Interviewer: The target is a ProQ/FINO family protein from Arsenophonus: LESPKPLKVGIGKDIRKMIAEKGLDIPNSQISTGLMAYTQTEAYQKSLVEFSSRFNLDGLVDGEVTDKQRERAKKKLDELQASK

The starting nanobody, numbered sequentially along its chain, is: DVQLVESGGGSVQAGGSLRLSCAASGKTISDFTMGWFRQAPGKEREGVAAGYSGSGSTYYADSVKGRFTVSLDNAENTVYLQMNSLKPEDTALYYCAALPFPPLLGHAPALYFYWGQGTQVTVSS

Co-folded model of the target and the binder:
Amino acid sequence: LESPKPLKVGIGKDIRKMIAEKGLDIPNSQISTGLMAYTQTEAYQKSLVEFSSRFNLDGLVDGEVTDKQRERAKKKLDELQASK
Amino acid sequence: DVQLVESGGGSVQAGGSLRLSCAASGKTISDFTMGWFRQAPGKEREGVAAGYSGSGSTYYADSVKGRFTVSLDNAENTVYLQMNSLKPEDTALYYCAALPFPPLLGHAPALYFYWGQGTQVTVSS
């Protein structure tokens, strides 16, 4: 399926707001757990290395991947690959 | 609250076809990205296909492209997976799932908050 793109910093708050607006009964802890699982994937970490922009829930550019964030992602990728 | 019920699973010989259905209730599927996932014994659950009626976008895993088609029927509040040219490696429990966002967040199962019970597809050689 489609590869991940870097997410807007603070997107968890936007997700909780949208879920509340749609009247959906999803616990905040489930949202946080799902986001954590998604952002810890190798695929997501690769997106932080590859893209300069972050994207919001509407698919629009909303923020940037800084050089420090990209370096951290590269380090994380090295750790994920070394442990296997 | 959203409920999803799959149907249409069964046994078929290699090269055959099946059509899976996922009936949704509680909310309209037009508000959701609707995904199909599958899990074979001893393997992790994997994304197969997804559709979002808001943009008309569809997405497929490389292993099923050209063979599987996802479609959404907003009037019937139902999503379908047409599976053609079936192979034994397609044998799995197939799940319908819903994500209350456009598909920008990717298609990982961790972000899908509503799941059906699954329908078994078995493809014999």

Designer: All structures and outcomes here are computational predictions for the binding interface, not measurements.

Interviewer: The first variant makes Pro100→Asp and Pro102→Gly in the nanobody's CDR3. What happens?

Designer: That is a large predicted loss. Pro100 originally rests against the target's Leu24, and Pro102 just grazes the target's Leu57. The variant cannot be placed reliably, so its contacts are unknown. Removing both prolines may loosen the loop, and aspartate brings charge to a nonpolar contact, but these effects cannot be separated.

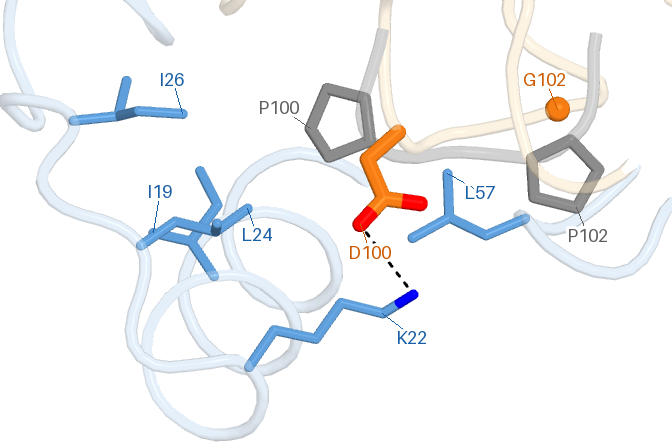
Pro100→Asp and Pro102→Gly near the target's Ile19, Leu24 and Leu57, with old side chains gray, new ones orange and target residues blue. These views use one predicted model apiece and draw its polar contacts as dashes; a bond that most other predictions lack is treated as absent in the text.

Interviewer: What about Tyr59→Phe in CDR2, with Tyr114→Thr in CDR3?

Designer: It is a poorer predicted binder than the starting design. Phe59 lies against the target's Glu2 just as tyrosine does, but threonine gives up Tyr114's contacts with the target's Leu24 and Ile26. The shorter side chain probably cannot reach them. New contacts elsewhere, including a backbone hydrogen bond from the binder's Asp31 to the target's Lys22, do not make up the difference.

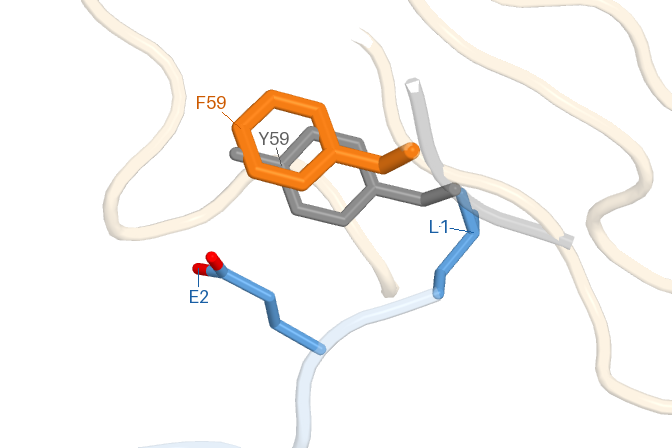
Tyr59→Phe beside the target's Leu1 and Glu2.

Interviewer: How do Gly106→Leu and Phe113→Ala, both in CDR3, compare with the start?

Designer: They make it less likely to bind, by the model. Leu106 reaches the target's Leu1, where glycine has no stable contact. However, Phe113 spans the target's Ile26, Gln30 and Ile31, and alanine retains only Ile26. The binder's Leu111 also loses the target's Tyr38.

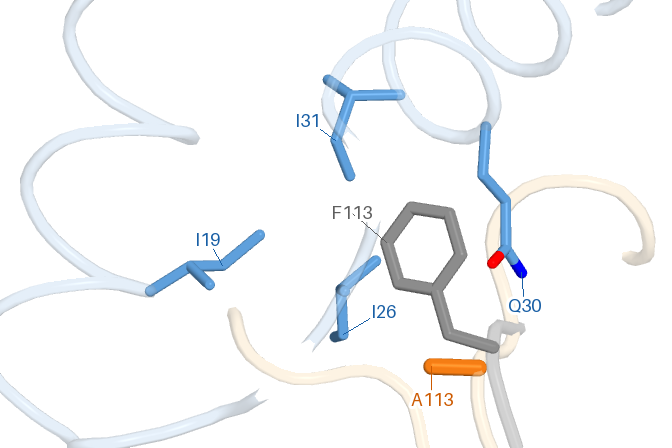
Phe113→Ala with the target's Ile26, Gln30 and Ile31.

Interviewer: And Phe113→Ala alone?

Designer: Again a predicted loss, now attributable to that edit. No dependable pose emerges, but replacing a broad ring with a methyl group plausibly leaves the target's isoleucines poorly covered. The starting design remains the best so far.

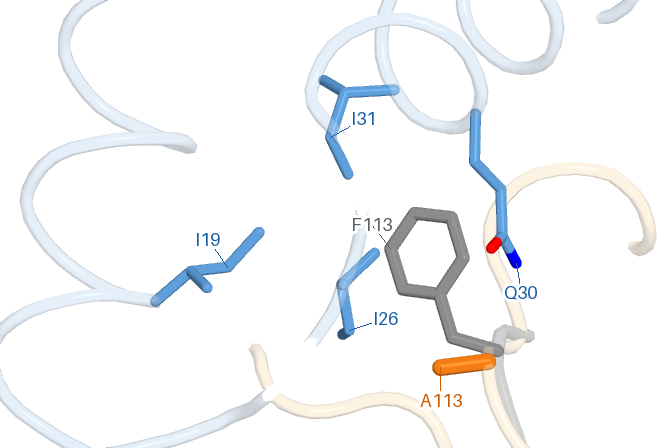
Phe113→Ala near the target's Ile19, Ile26, Gln30 and Ile31.

Interviewer: What comes of Tyr59→Gln in CDR2 and Phe101→Leu in CDR3?

Designer: A large predicted gain, making this the best design so far. Gln59 maintains the contact with the target's Glu2. Phe101 touches the target's Ile15, Met18, Ile19 and Leu57, whereas leucine keeps just Ile15 and Met18. Meanwhile, the binder's Pro100 picks up the target's Ile19, Pro102 meets Met18, and the binder's Asp31 backbone hydrogen-bonds to the target's Lys22.

A smaller hydrophobic residue may let the loop settle against this helix. Yet those added contacts also appear in the poorer variant with Phe59 and Thr114, so they cannot fully explain the gain. Both edits carry forward, with neither taking sole credit.

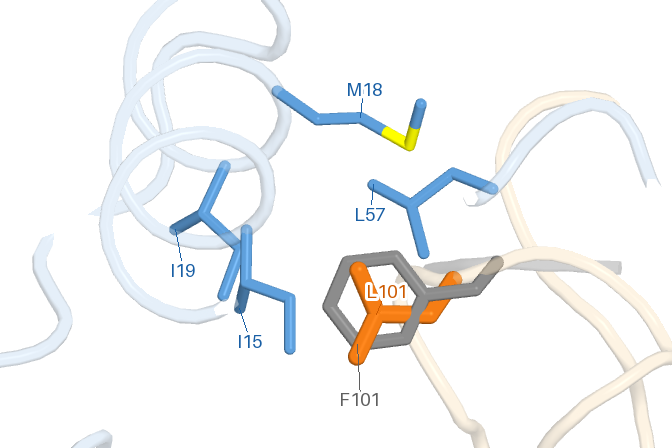
Phe101→Leu among the target's Ile15, Met18, Ile19 and Leu57.

Interviewer: On that design, what does Phe113→Tyr do?

Designer: It gives a poorer predicted binder. Tyrosine touches the same target residues, Ile26, Gln30 and Ile31, so the contacts do not reveal why. Its hydroxyl may be costly to accommodate on a largely nonpolar surface.

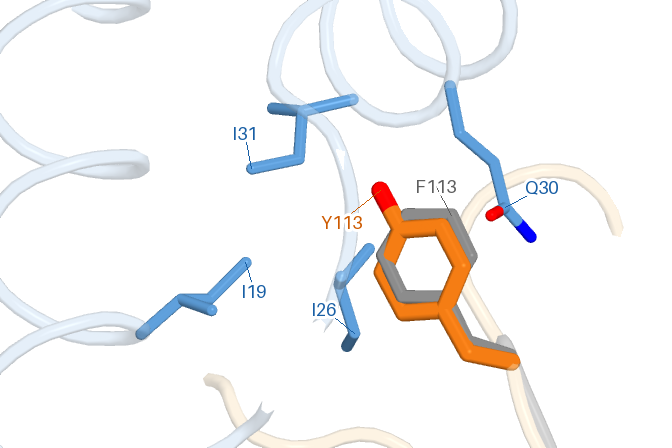
Phe113→Tyr against the target's Ile26, Gln30 and Ile31.

Interviewer: How about Pro100→Arg with Leu101→Pro?

Designer: By the model, that is far less likely to bind than the best design so far. Before the edits, Pro100 sits against the target's Ile19 and Leu24, and Leu101 against its Ile15 and Met18. Afterward, the pose is uncertain. Arginine is long and charged for such a hydrophobic site, and moving the proline along could bend the loop differently.

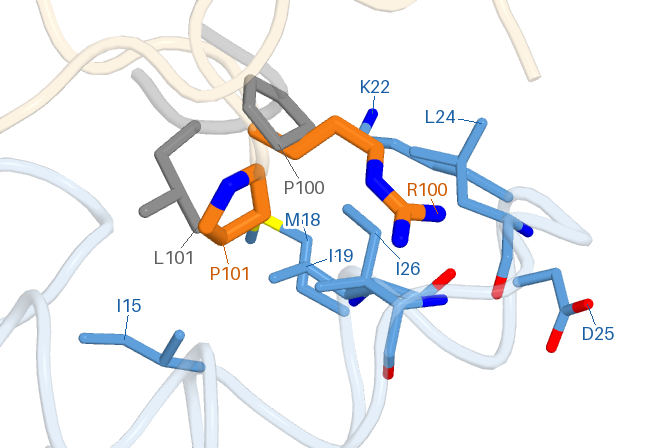
Pro100→Arg and Leu101→Pro, overlaid on the earlier design's pose, near the target's Ile15, Met18, Ile19 and Leu24.

Interviewer: What is the effect of Phe113→Ile?

Designer: The predicted loss is large. Isoleucine holds on to the target's Ile26 and Gln30 but misses Ile31. The binder's Tyr114 also loses the target's Ile26, and the binder's Asp1 loses its hydrogen bond to the backbone of the target's Asp25. Hydrophobicity alone seems insufficient: a branched side chain lacks the ring's reach and flat face.

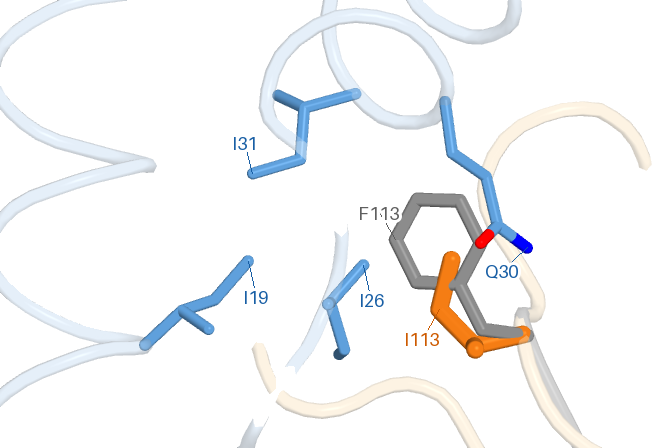
Phe113→Ile beside the target's Ile26, Gln30 and Ile31.

Interviewer: And Phe32→Leu in CDR1, with Ser53→Thr in CDR2?

Designer: This variant is a poorer predicted binder. Phe32 leans on the target's Leu24, a contact leucine does not sustain. Neither serine nor threonine at 53 consistently touches the target. The missing ring is the likelier cause, although the edits are not separated.

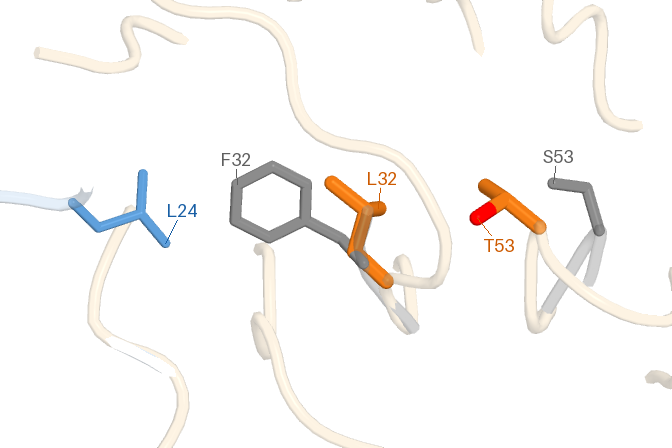
Phe32→Leu and Ser53→Thr, shown with the target's Leu24.

Interviewer: What does Pro100→Glu do by itself?

Designer: It brings a large predicted loss. Proline's contacts with the target's Ile19 and Leu24 give way to an unresolved pose. Glutamate both adds charge and removes a backbone constraint, and either could matter. Here the proline's replacement is enough to account for the outcome.

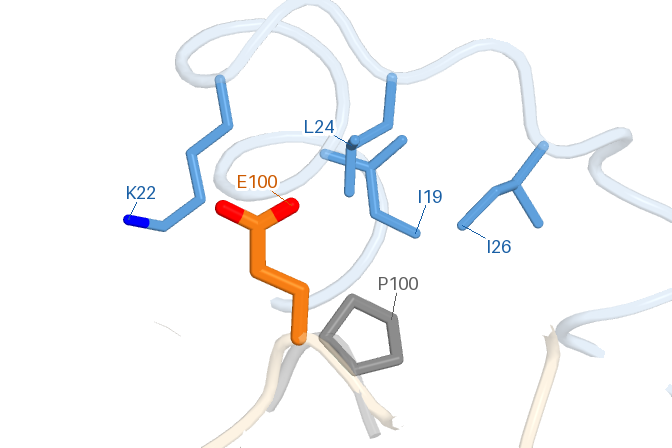
Pro100→Glu near the target's Ile19, Lys22, Leu24 and Ile26.

Interviewer: How does Ala110→Pro in CDR3 fare?

Designer: It is a predicted gain and becomes the best design so far. Alanine touches only the target's Gly34, while proline extends to Ala37 and Tyr38 on the same helix. The binder's Leu111 regains the target's Tyr38, and the binder's Leu104 meets the target's Leu57. Glycine and alanine leave a shallow stretch of helix that a compact ring can plausibly cover, and proline may also steady the loop.

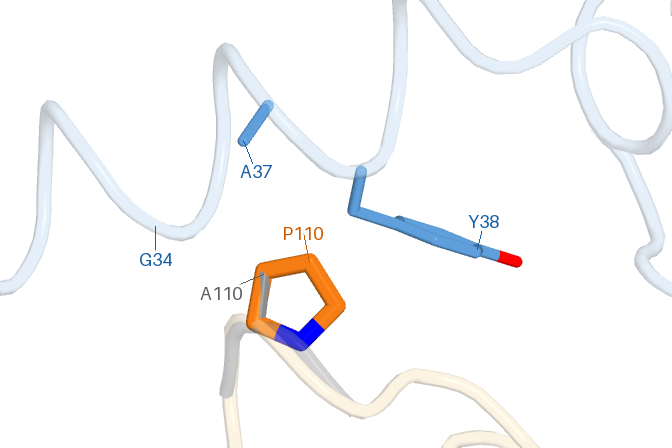
Ala110→Pro alongside the target's Gly34, Ala37 and Tyr38.

Interviewer: With that carried forward, what about Pro100→Phe and His107→Phe in CDR3?

Designer: The result is a much poorer predicted binder, with no trustworthy pose. Besides Pro100's hydrophobic contacts, the edits affect His107's contacts with the target's Leu1, Glu2, Pro4 and Tyr38. That histidine hydrogen-bonds to Tyr38 and to Glu2's backbone, and a phenylalanine side chain cannot form such bonds. Phenylalanine may also be too bulky at 100, so either edit could be responsible.

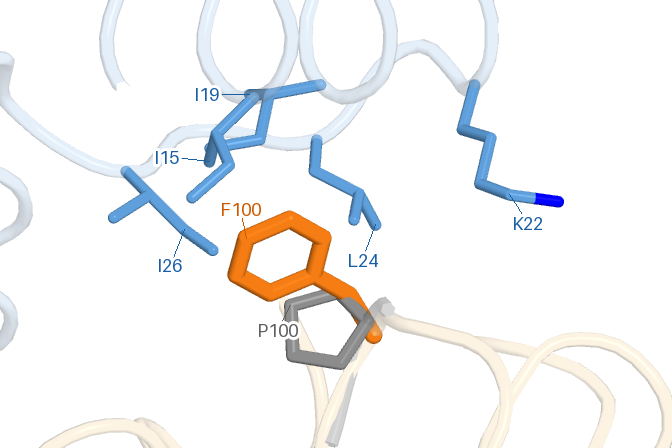
Pro100→Phe near the target's Ile15, Ile19, Leu24 and Ile26.

Interviewer: What follows from Ala50→Asn in CDR2 and Phe113→His?

Designer: The model makes it much less likely to bind. Position 50 only brushes the target's Leu1 either way. His113 keeps the target's Ile26 and Gln30, even adding a hydrogen bond to Gln30, but loses Ile31. The binder's Leu104 and His107 also lose packing against the target's Leu57 and Glu2, respectively. A new hydrogen bond apparently does not repay the lost packing, though Asn50 may contribute too.

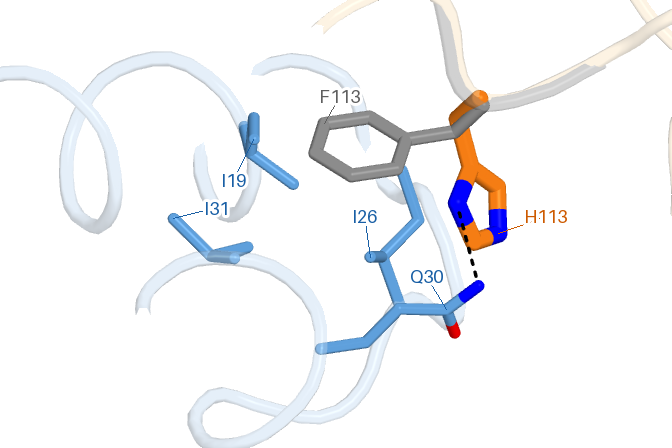
Phe113→His with the target's Ile26, Gln30 and Ile31.

Interviewer: And Phe113→Leu together with Tyr114→Phe?

Designer: Another large predicted loss. Phe114 preserves tyrosine's contact with the target's Ile26, while Leu113 reaches the target's Ile26 and Gln30 but not Ile31. The binder's Leu111 also slips off the target's Tyr38. The edits are not isolated, but the pattern at 113 matches isoleucine and histidine, suggesting that reaching Ile31 matters.

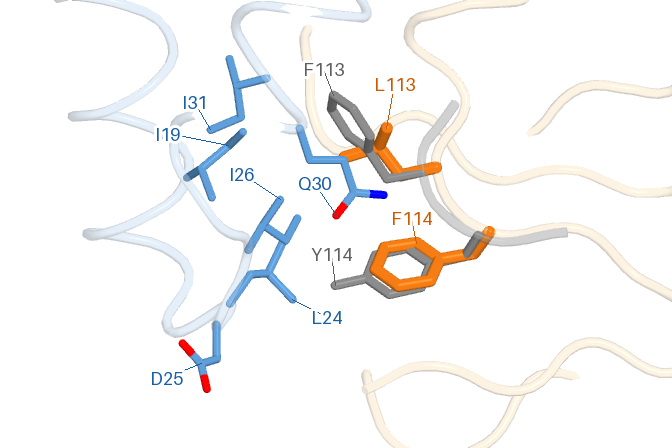
Phe113→Leu and Tyr114→Phe near the target's Leu24, Ile26, Gln30 and Ile31.

Interviewer: What happens with Leu104→His and Pro109→Glu in CDR3?

Designer: That yields a better predicted binder, so both edits join the best design so far. Leu104 simply rests on the target's Leu57. Histidine lies against the target's Leu57 and Gly59 and hydrogen-bonds to both backbones, which suggests that a polar ring suits this loop. The binder's Leu101 also reaches the target's Leu57, though the binder's Leu105 and His107 lose the target's Leu7 and Leu1, respectively. Position 109 has no lasting contact before or after, but an effect on loop shape remains possible.

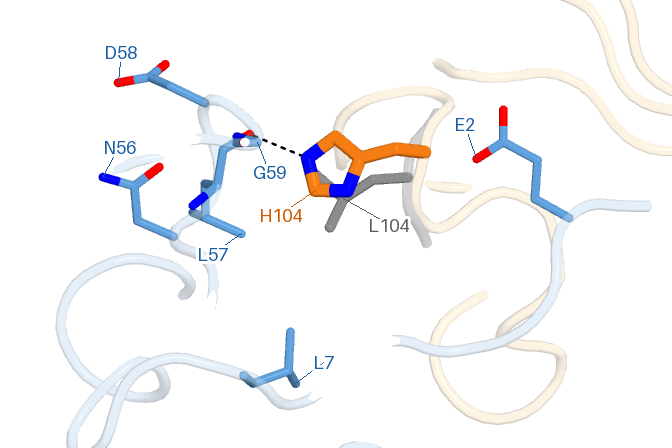
Leu104→His beside the target's Leu57, Asp58 and Gly59.

Interviewer: What about Gln59→Tyr and His104→Leu, restoring the starting residues there?

Designer: That is a predicted loss against the best design so far. Tyr59 still touches the target's Leu1 and Glu2 but lacks glutamine's hydrogen bond to the Glu2 backbone, and the binder's His107 loses its bond there too. Leu104 shifts to the target's Lys5, abandoning histidine's bonds to the target's Leu57 and Gly59. This supports keeping the polar pair without showing which matters more.

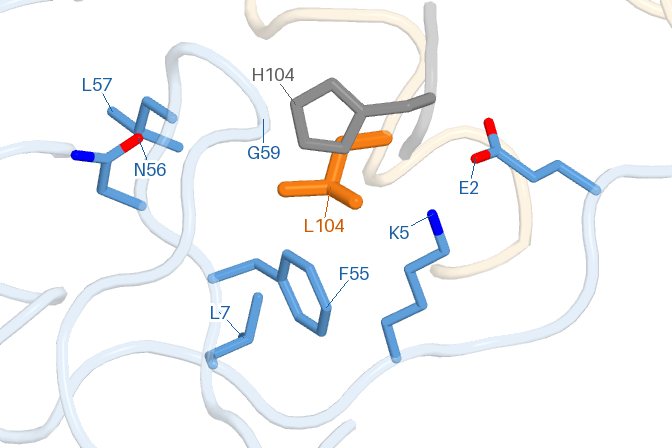
His104→Leu with the target's Lys5, Leu57 and Gly59.

Interviewer: Which design is best overall?

Designer: The one carrying Tyr59→Gln, Phe101→Leu, Leu104→His, Pro109→Glu and Ala110→Pro. It is a far better predicted binder than the start, with a confidently modelled interface.

Its sequence is: DVQLVESGGGSVQAGGSLRLSCAASGKTISDFTMGWFRQAPGKEREGVAAGYSGSGSTQYADSVKGRFTVSLDNAENTVYLQMNSLKPEDTALYYCAALPLPPHLGHAEPLYFYWGQGTQVTVSS

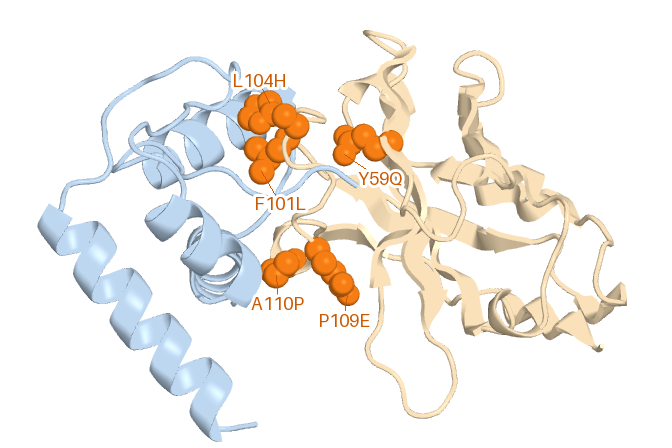
The final complex, with the target pale blue, the binder pale orange and side chains that differ from the start as orange spheres.

Interviewer: What does this target want from a binder?

Designer: The predictions favor close hydrophobic packing, mostly from CDR3. The clearest preferences are the binder's Phe113 across the target's Ile26, Gln30 and Ile31, Pro100 against the target's Ile19 and Leu24, and Pro110 over the target's Gly34, Ala37 and Tyr38. The binder's Leu101 and Leu111 add nonpolar contacts with the target's helices, while its Phe32 and Tyr114 place rings on the target's Leu24 and Ile26.

At the target's loops, the predictions favor hydrogen-bonding side chains: the binder's Gln59 and His107 at the backbone of the target's Glu2, and the binder's His104 at the backbone of the target's Leu57 and Gly59. That evidence comes from paired edits and is less certain.

The predictions argue against charge or bulk at the binder's position 100, smaller or more polar replacements for Phe113, and giving up the rings at 32 and 114.